Scientist: The target is a GNAT family N-acetyltransferase from Actinomycetes.

Target sequence: MVPDLPANPLAIELTLSHRRLWWQIDDEDELPEQWHASADISALDVCPEGLRHVGDVSLVIADLTKERNLLDSVVLGEWALEFIAETVIDPDAGKLHPELDKEISPGPPRIVILRRVEVVEGWRGHGLGAALVASAMRILAPDARMGACRVSPLDFPYPGDRVASELASVRAGAMLERIGFRRWNGVHVVDLRDPALLDARMEILDQWWPESDSSER

Starting minibinder: MTARPERAGARMLAYAREQLGDDSLVVRIRPDPDDPEVAIVNVVDEDGEVVDRHRLEDKSLARADR

Predicted starting complex, target first:
Amino acid sequence: MVPDLPANPLAIELTLSHRRLWWQIDDEDELPEQWHASADISALDVCPEGLRHVGDVSLVIADLTKERNLLDSVVLGEWALEFIAETVIDPDAGKLHPELDKEISPGPPRIVILRRVEVVEGWRGHGLGAALVASAMRILAPDARMGACRVSPLDFPYPGDRVASELASVRAGAMLERIGFRRWNGVHVVDLRDPALLDARMEILDQWWPESDSSER
Amino acid sequence: MTARPERAGARMLAYAREQLGDDSLVVRIRPDPDDPEVAIVNVVDEDGEVVDRHRLEDKSLARADR
């Protein structure tokens, strides 16, 4: 057993899922896809049953070729998604902002928006949040062009303690930058074809292979 | 029309009011002093403290056309 963790994190499995009403497929492109990655250990003999759930990654996939893009606030329902769309999409053309379009590798005209990553308390402190995000982005990369995330102190509301909120947002931004994201006009973006995303994931994995203790990040 | 900073500000404000429970929050928009094509959108509280900030390109603010 790896010290300070319930089990060896190399045993963690990701399940990615997307739910949609069966009759809306292909006929209803009004809503962005909501995706969820669940990180779990399924092997019974290596992890206490109550600690088999490791974490969650929530993602939204927007398709730039759809009649409705992310800019229709009624369709999205969440301000952060609308905010990212306003920043990275050219509303007149329904595609990436021209400066991003020339800097991001060609690919399927979809963007993956990271909404949230959470690591269960017993699994925290070992860089797993970064690893889960990088892995989820890597799994979705064949079907998308760019990843995006907006980090704000408001995502970490500590009433009466704005310093704590700022520190949490800085740490979240630093985590994203470590796995290949860069800041662009207040949004973190990553080229899903950039080998830096793959390299960052492999760097995290090397800390655990073979059975070495992880470094805190 | 080309109210990108105003739309962003409205969205930022709504989120900030929801997260902080503070209806006194307001939006301040100004051009970036270092880049005339960029607007800086701030949400500020009643004491003038910035609780959220966003920097976005707005070509309507710049003389650089296209």
């Amino acid at each position: 057993m790896v010290p300070d963790l319930p089990a060896n994190p190399l045993a963690i499995e990701l399940t990615l899922s997307h739910r949609r009403l069966w009759w809306q497929i292909d006929d209803e492109d009004e809503l962005p896809e909501q995706w969820h990655a669940s990180a779990d250990i399924s092997a019974l003999d290596v992890c206490p049953e109550g600690l088999r759930h490791v974490g969650d990654v929530s993602l939204v996939i927007a398709d730039l070729t759809k009649e409705r893009n992310l800019l229709d606030s009624v369709v999205l329902g969440e301000w952060a998604l609308e905010f990212i769309a306003e920043t990275v999409i050219d509303p007149d053309a329904g595609k990436l902002h021209p400066e991003l379009d020339k800097e991001i590798s060609p690919g399927p005209p979809r963007i993956v928006i990271l909404r949230r990553v959470e690591v269960v308390e017993g699994w925290r402190g070992h860089g797993l949040g970064a690893a889960l995000v990088a892995s989820a982005m890597r799994i979705l990369a064949p079907d998308a062009r760019m990843g995006a995330c907006r980090v704000s102190p408001l995502d970490f509301p500590y009433p009466g303690d704005r310093v704590a909120s700022e520190l949490a947002s800085v740490r979240a931004g630093a985590m994203l930058e470590r796995i290949g994201f860069r800041r662009w006009n207040g949004v973190h973006v990553v080229d899903l074809r950039d080998p830096a995303l793959l390299d960052a994931r492999m760097e995290i994995l090397d800390q655990w292979w073979p059975e070495s203790d992880s470094s805190e990040r | 029309m080309t109210a990108r900073p105003e739309r962003a500000g409205a969205r930022m404000l709504a989120y900030a009011r929801e997260q902080l429970g503070d209806d006194s929050l307001v939006v301040r928009i100004r051009p970036d002093p270092d880049d005339p094509e960029v607007a800086i959108v701030n949400v500020v509280d009643e004491d003038g403290e910035v609780v959220d900030r966003h920097r976005l390109e707005d070509k309507s603010l710049a003389r650089a056309d296209r």

Colleague: Every structure and binding change here is a computational prediction, unconfirmed by measurement.

Scientist: The first mutant has A8V and H54I. Both old residues touch target F83, and H54 also meets G186 and hydrogen-bonds to T87. With only these differences, would binding stay the same?

Colleague: No, it is predicted to increase, and this becomes the working design. V8 adds contact with target E86, while I54 keeps F83 and G186 but loses T87. Nonpolar side chains may suit the surroundings of F83, though neither substitution is tested alone.

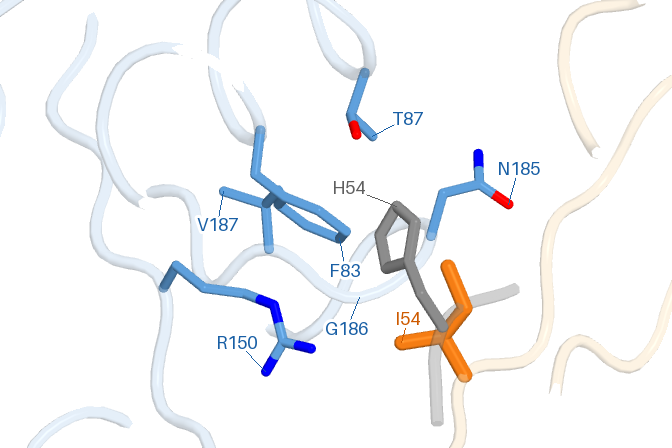
H54I, with the old side chain gray, the new one orange, and target residues including F83, T87 and G186 blue. Dashes in these pictures mark polar contacts in a single prediction; the text follows the consensus of the predictions, so the two can differ.

Scientist: Next come M12R and V51T. M12 rests against target F83, and V51 against R162. Is this bad news for binding?

Colleague: Yes, predicted binding suffers badly, so both are dropped. No reliable bound arrangement emerges. Placing a charge against an aromatic surface may be costly.

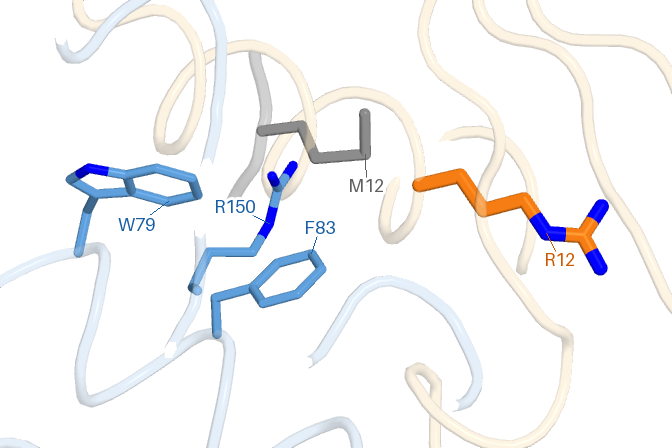
M12R, overlaid on the earlier pose, near target W79, F83 and R150.

Scientist: A3E and D35N replace residues with no stable hold on the target. Does binding improve over the working design?

Colleague: Yes, predicted binding improves, and both carry forward. Neither new residue makes steady contact. Binder R11 and M12 now reach target W79 and R4 rearranges its hydrogen bonds, but the contacts don't explain how these substitutions help.

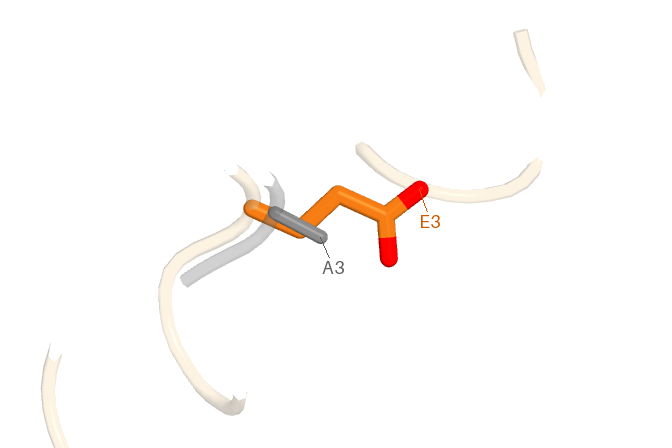
A3E, with the old binder overlaid on the new pose and no target residue close enough to draw.

Scientist: Now take R4Y, D22Y, D45W and L56T. R4 hydrogen-bonds to target T87 and N185, D22 grazes R162, D45 forms a salt bridge with it, and L56 touches F83. Would binding be unchanged?

Colleague: No, it is expected to fall sharply, and the working design stays. The mutant has no dependable placement. Trading polar partners for bulky rings may contribute, as may reduced packing at F83.

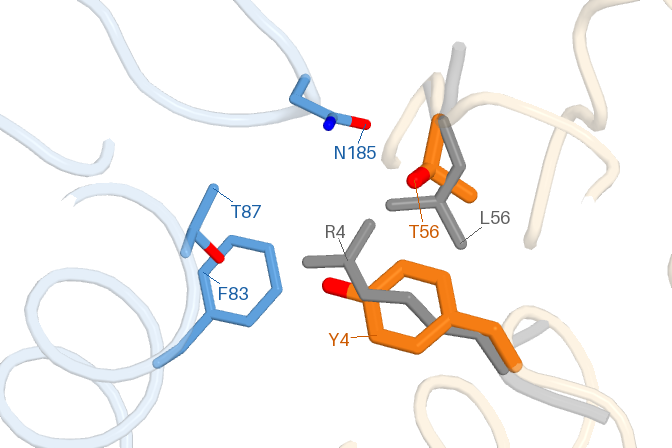
R4Y and L56T, overlaid on the earlier pose, near target F83, T87 and N185.

Scientist: What about V50K, D52Y, E57N and K59H? V50 brushes target R162 and E166. D52 pairs with target R150, hydrogen-bonds to S152 and touches L154. E57 has a backbone hydrogen bond with target N185, and K59 has no steady partner. Does binding suffer?

Colleague: Yes, heavily in the prediction, so none is kept. The binding position becomes uncertain. Losing the negative charge beside target R150 is one plausible cause.

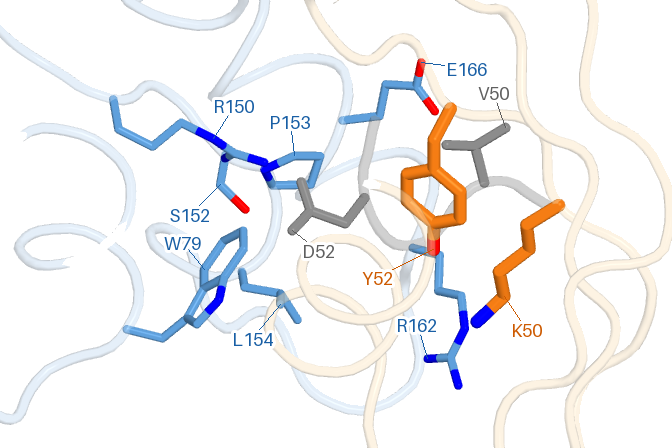
D52Y and V50K, overlaid on the earlier pose, near target R150, S152, R162 and E166.

Scientist: M12L and Y15F alter two residues lying against target W79, with Y15 also touching L154. Does this version bind better?

Colleague: No, computed binding declines steeply, and the pair is discarded. Though both look conservative, no convincing complex forms. Methionine's flexibility or tyrosine's hydroxyl may matter, and that tyrosine does hydrogen-bond to target D155 in the starting design.

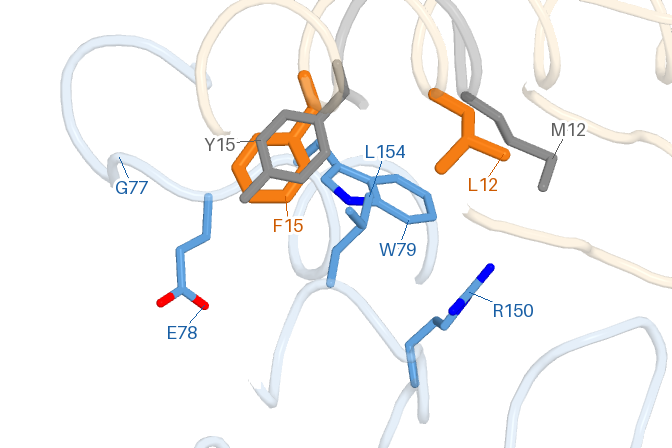
Y15F and M12L near target W79, R150 and L154.

Scientist: Consider R11Y and D52T. R11 touches target W79 and forms salt bridges with E82 and E86, while D52 engages R150, S152 and L154. If nothing else changes, does binding hold steady?

Colleague: No, a large decrease is predicted, so neither stays. The binder finds no clear seat, perhaps because both substitutions remove charges that complement the target.

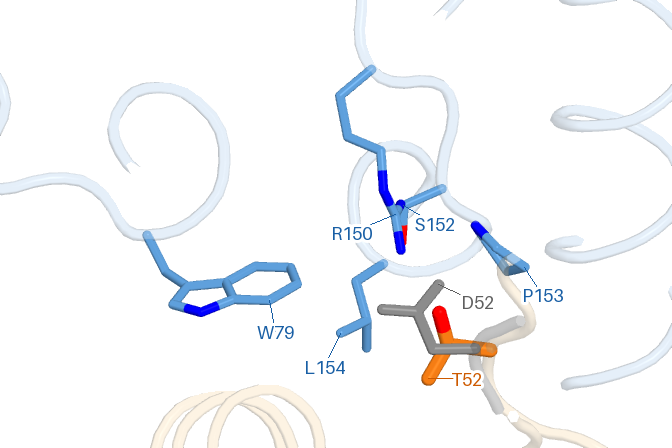
D52T, overlaid on the earlier pose, near target R150, S152 and L154.

Scientist: Another mutant combines P5D, L20V, P31R and I54H. The prolines lack steady contacts, L20 meets target L154, and I54 now lies against F83 and R150. Is that trouble for binding?

Colleague: Yes, modelled binding is far worse, and the mutant is set aside. Its placement is unreliable. The shorter valine and more polar histidine may weaken packing, while replacing prolines could affect the binder's own shape.

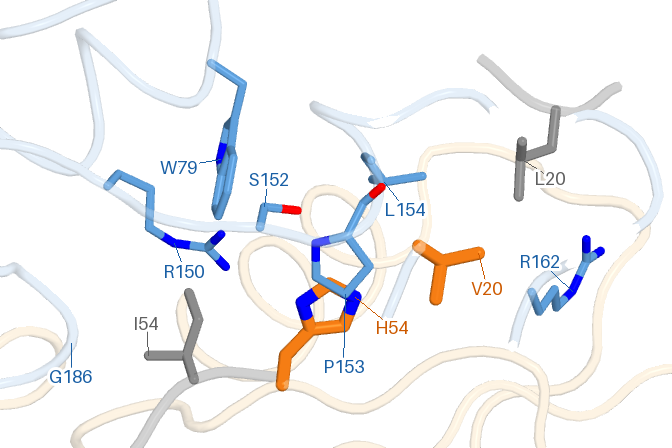
I54H and L20V, overlaid on the earlier pose, near target R150, L154 and G186.

Scientist: Then there are R4W, M12I, L56H and K59R. R4 bonds to target T87 and N185, M12 touches W79, L56 touches F83, and K59 has no regular partner. Is binding improved?

Colleague: No, it is predicted to decline greatly, leaving the working design in place. There is no trustworthy complex to inspect. Lost arginine hydrogen bonds or a poorer fit against the target's aromatic rings could be responsible.

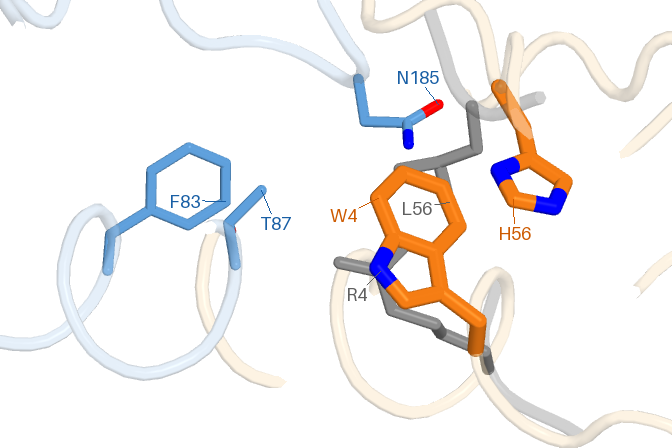
R4W and L56H near target F83, T87 and N185.

Scientist: Suppose L20V and D52L are the only differences. Both old residues touch target L154, and D52 also bonds to R150 and S152. Would binding remain the same?

Colleague: No, computed binding drops a long way, so both are rejected. The bound position is unresolved. Leucine resembles aspartate in shape but cannot replace its salt bridge, a possible cause alongside the shortened residue 20.

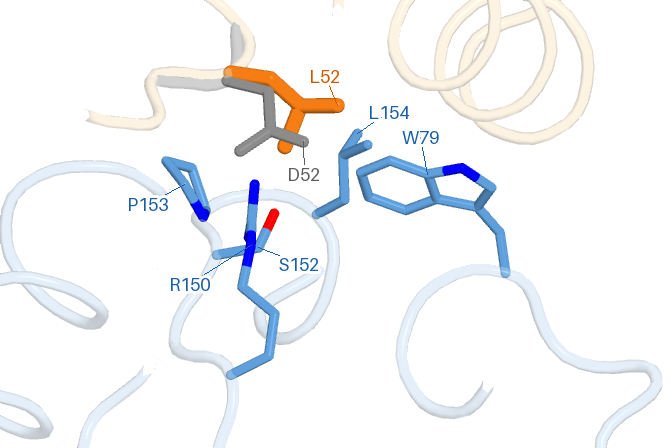
D52L, overlaid on the earlier pose, near target R150, S152 and L154.

Scientist: How about I54H with D65I? I54 sits against target F83 and R150, and D65 makes no lasting contact. Frankly, is it bad news?

Colleague: Yes, predicted binding suffers greatly, and neither is adopted. No settled arrangement appears. This fits a preference for isoleucine at 54, but the starting design accommodates histidine, so D65I may share the blame.

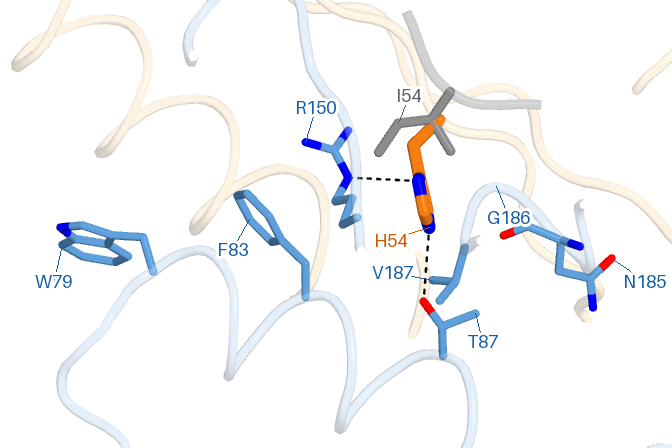
I54H near target F83, T87 and R150.

Scientist: With R53H and K59N, the old R53 has a salt bridge to target E166, and K59 has no fixed partner. Does this beat the working design?

Colleague: No, it is predicted to bind far less well and isn't retained. H53 has a backbone hydrogen bond with target R150, and N59 stays unengaged. The lost salt bridge may matter, since histidine is shorter and mostly neutral.

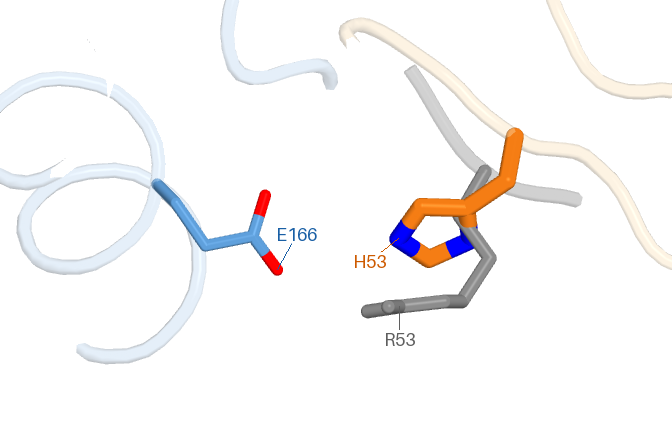
R53H near target E166.

Scientist: Next are E49R, D52Y, R53K and L56H. In that order, the old residues contact target R162, the R150, S152 and L154 cluster, E166, and F83. Would binding stay level?

Colleague: No, it is expected to decrease markedly, so nothing carries forward. The binder cannot be placed with confidence. Removing acidic residues near target R150 and R162 while adding an arginine may spoil the charge match.

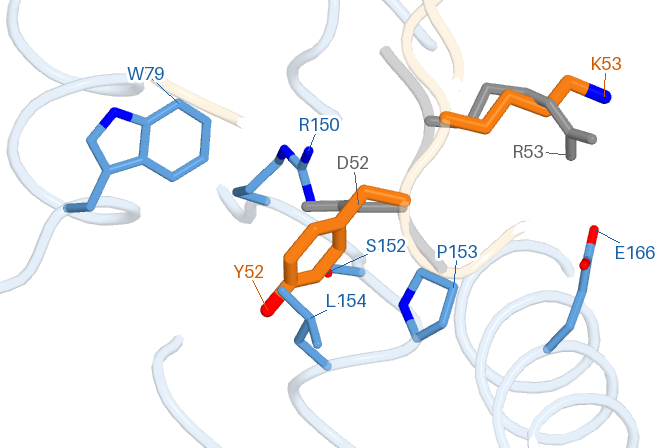
D52Y and R53K, overlaid on the earlier pose, near target R150, L154 and E166.

Scientist: Now consider P5V, E46A, E57L and D65G. Only E57 has a steady contact, a backbone hydrogen bond with target N185. Does this hurt binding?

Colleague: No, predicted binding rises greatly, making this the working design. The binder shifts, and L57 settles against target D90 and H97. Binder R4 trades target T87 for bonds to E86 and contact with P91, while V8 loses F83 and R11 loses its E86 salt bridge. Leucine may add packing while removing a negative charge near an acidic surface, but the gain belongs to the set.

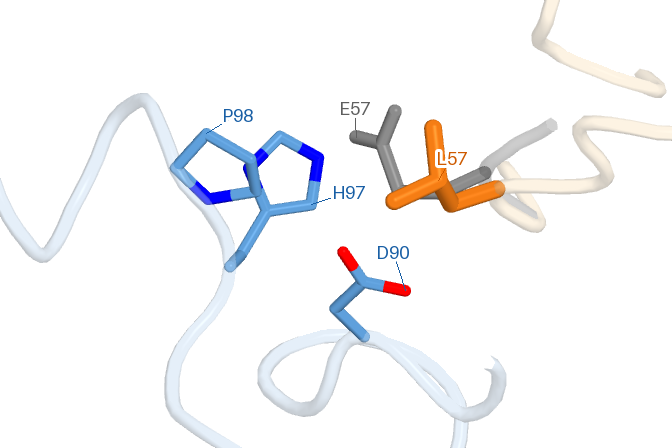
E57L, with the old binder overlaid on the new pose, near target D90, H97 and P98.

Scientist: V8K and M12Y come next. Both old residues touch target W79, and V8 also touches E86. Is binding any better?

Colleague: No, modelled binding declines sharply, and both are dropped. The binder moves, K8 forms salt bridges with target E82 and E86, and Y12 only skims W79, R150 and L154. Binder R4 loses target P91 and its bond to the E86 backbone. The new salt bridges apparently cannot offset these losses and the reduced packing on W79.

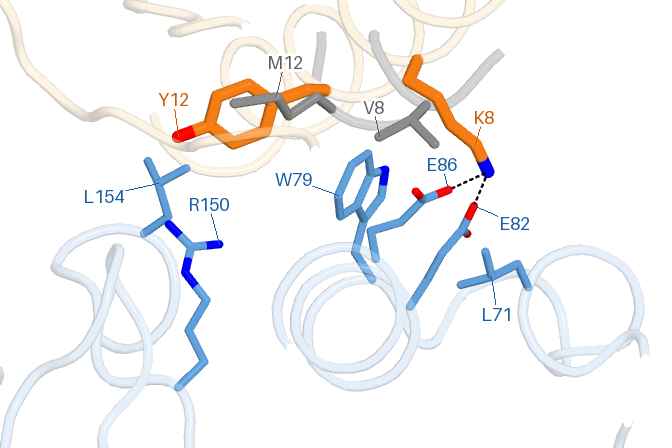
V8K and M12Y near target W79, E82 and E86.

Scientist: What if M12Y comes with K59N? M12 lies on target W79, and K59 now pairs with D90 and touches D92. Would binding be the same?

Colleague: No, a large decrease is predicted, so the working design stands. In a shifted complex, Y12 keeps target W79, but N59 merely brushes E86, I89, P91 and H97. Losing the D90 salt bridge may contribute, though tyrosine's bulk could too.

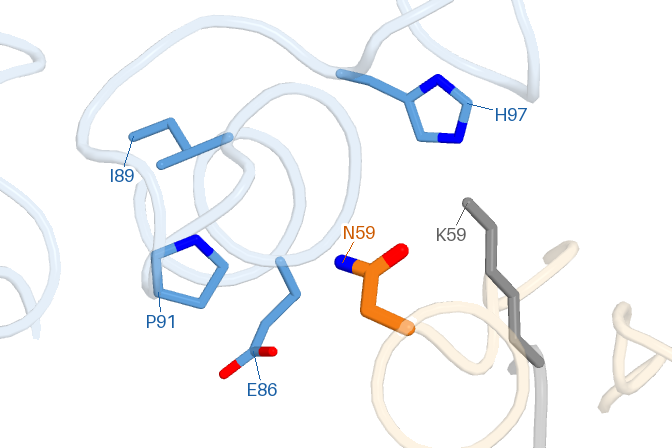
K59N, with the old binder overlaid on the new pose, near target E86, I89, P91 and H97.

Scientist: Take R4W and R11V. R4 bonds to the side chain and backbone of target E86 and touches P91. R11 lies against target W79 and pairs with E82. Is this bad for binding?

Colleague: Yes, predicted binding suffers severely, and neither is kept. The binder shifts, with W4 retaining the backbone bond and meeting target T87 and N185, and V11 touching E82 and F83. Binder V8 and M12 lose target W79. Both salt bridges vanish, suggesting that the arginines help position the helix.

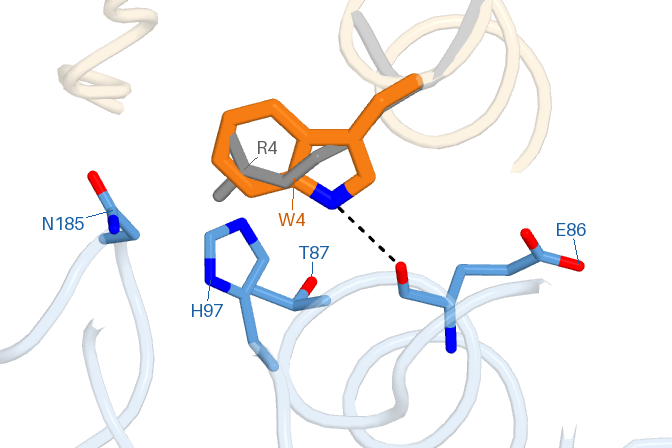
R4W, with the old binder overlaid on the new pose, near target E86, T87 and N185.

Scientist: Which design comes out best overall?

Colleague: The one carrying A3E, P5V, A8V, D35N, E46A, H54I, E57L and D65G. It is predicted to bind far better than the start, with a confidently modelled interface.

Final sequence: MTERVERVGARMLAYAREQLGDDSLVVRIRPDPDNPEVAIVNVVDADGEVVDRIRLLDKSLARAGR

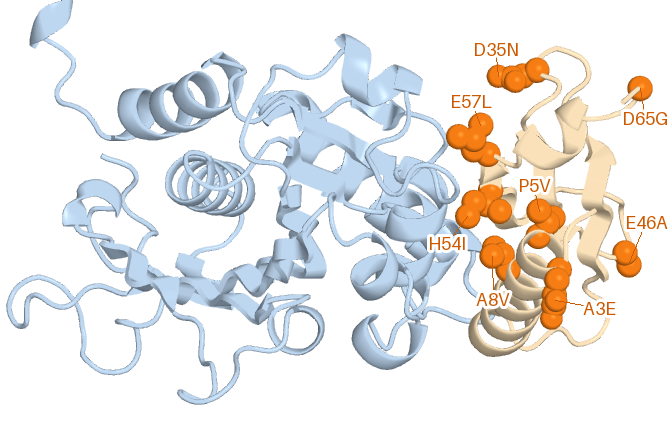
The final complex, with the target pale blue, the binder pale orange, and side chains that differ from the start as orange spheres.

Scientist: What does this target want from a binder?

Colleague: The predictions favor a first helix with arginines at 4, 7 and 11 facing target E82 and E86. Beside them, binder V8, M12 and Y15 cover target W79. Binder Y15, Q19 and L20 gather around target L154, with Y15 also hydrogen-bonding to D155.

On the binder's third strand and just beyond, they favor aspartate at 52 for target R150, isoleucine at 54 for F83, leucine at 57 for D90 and H97, and lysine at 59 for D90. Binder R55 and L56 add contacts with target N185 and E86, respectively.

They argue against removing the charges at binder positions 4, 11, 52 and 53, putting polar residues at 54 or 56, or replacing M12, even conservatively. Every mutant combines substitutions, so each single-position preference is an inference. Overall, the predictions favor matched charges around snug packing on the target's W79, F83 and L154.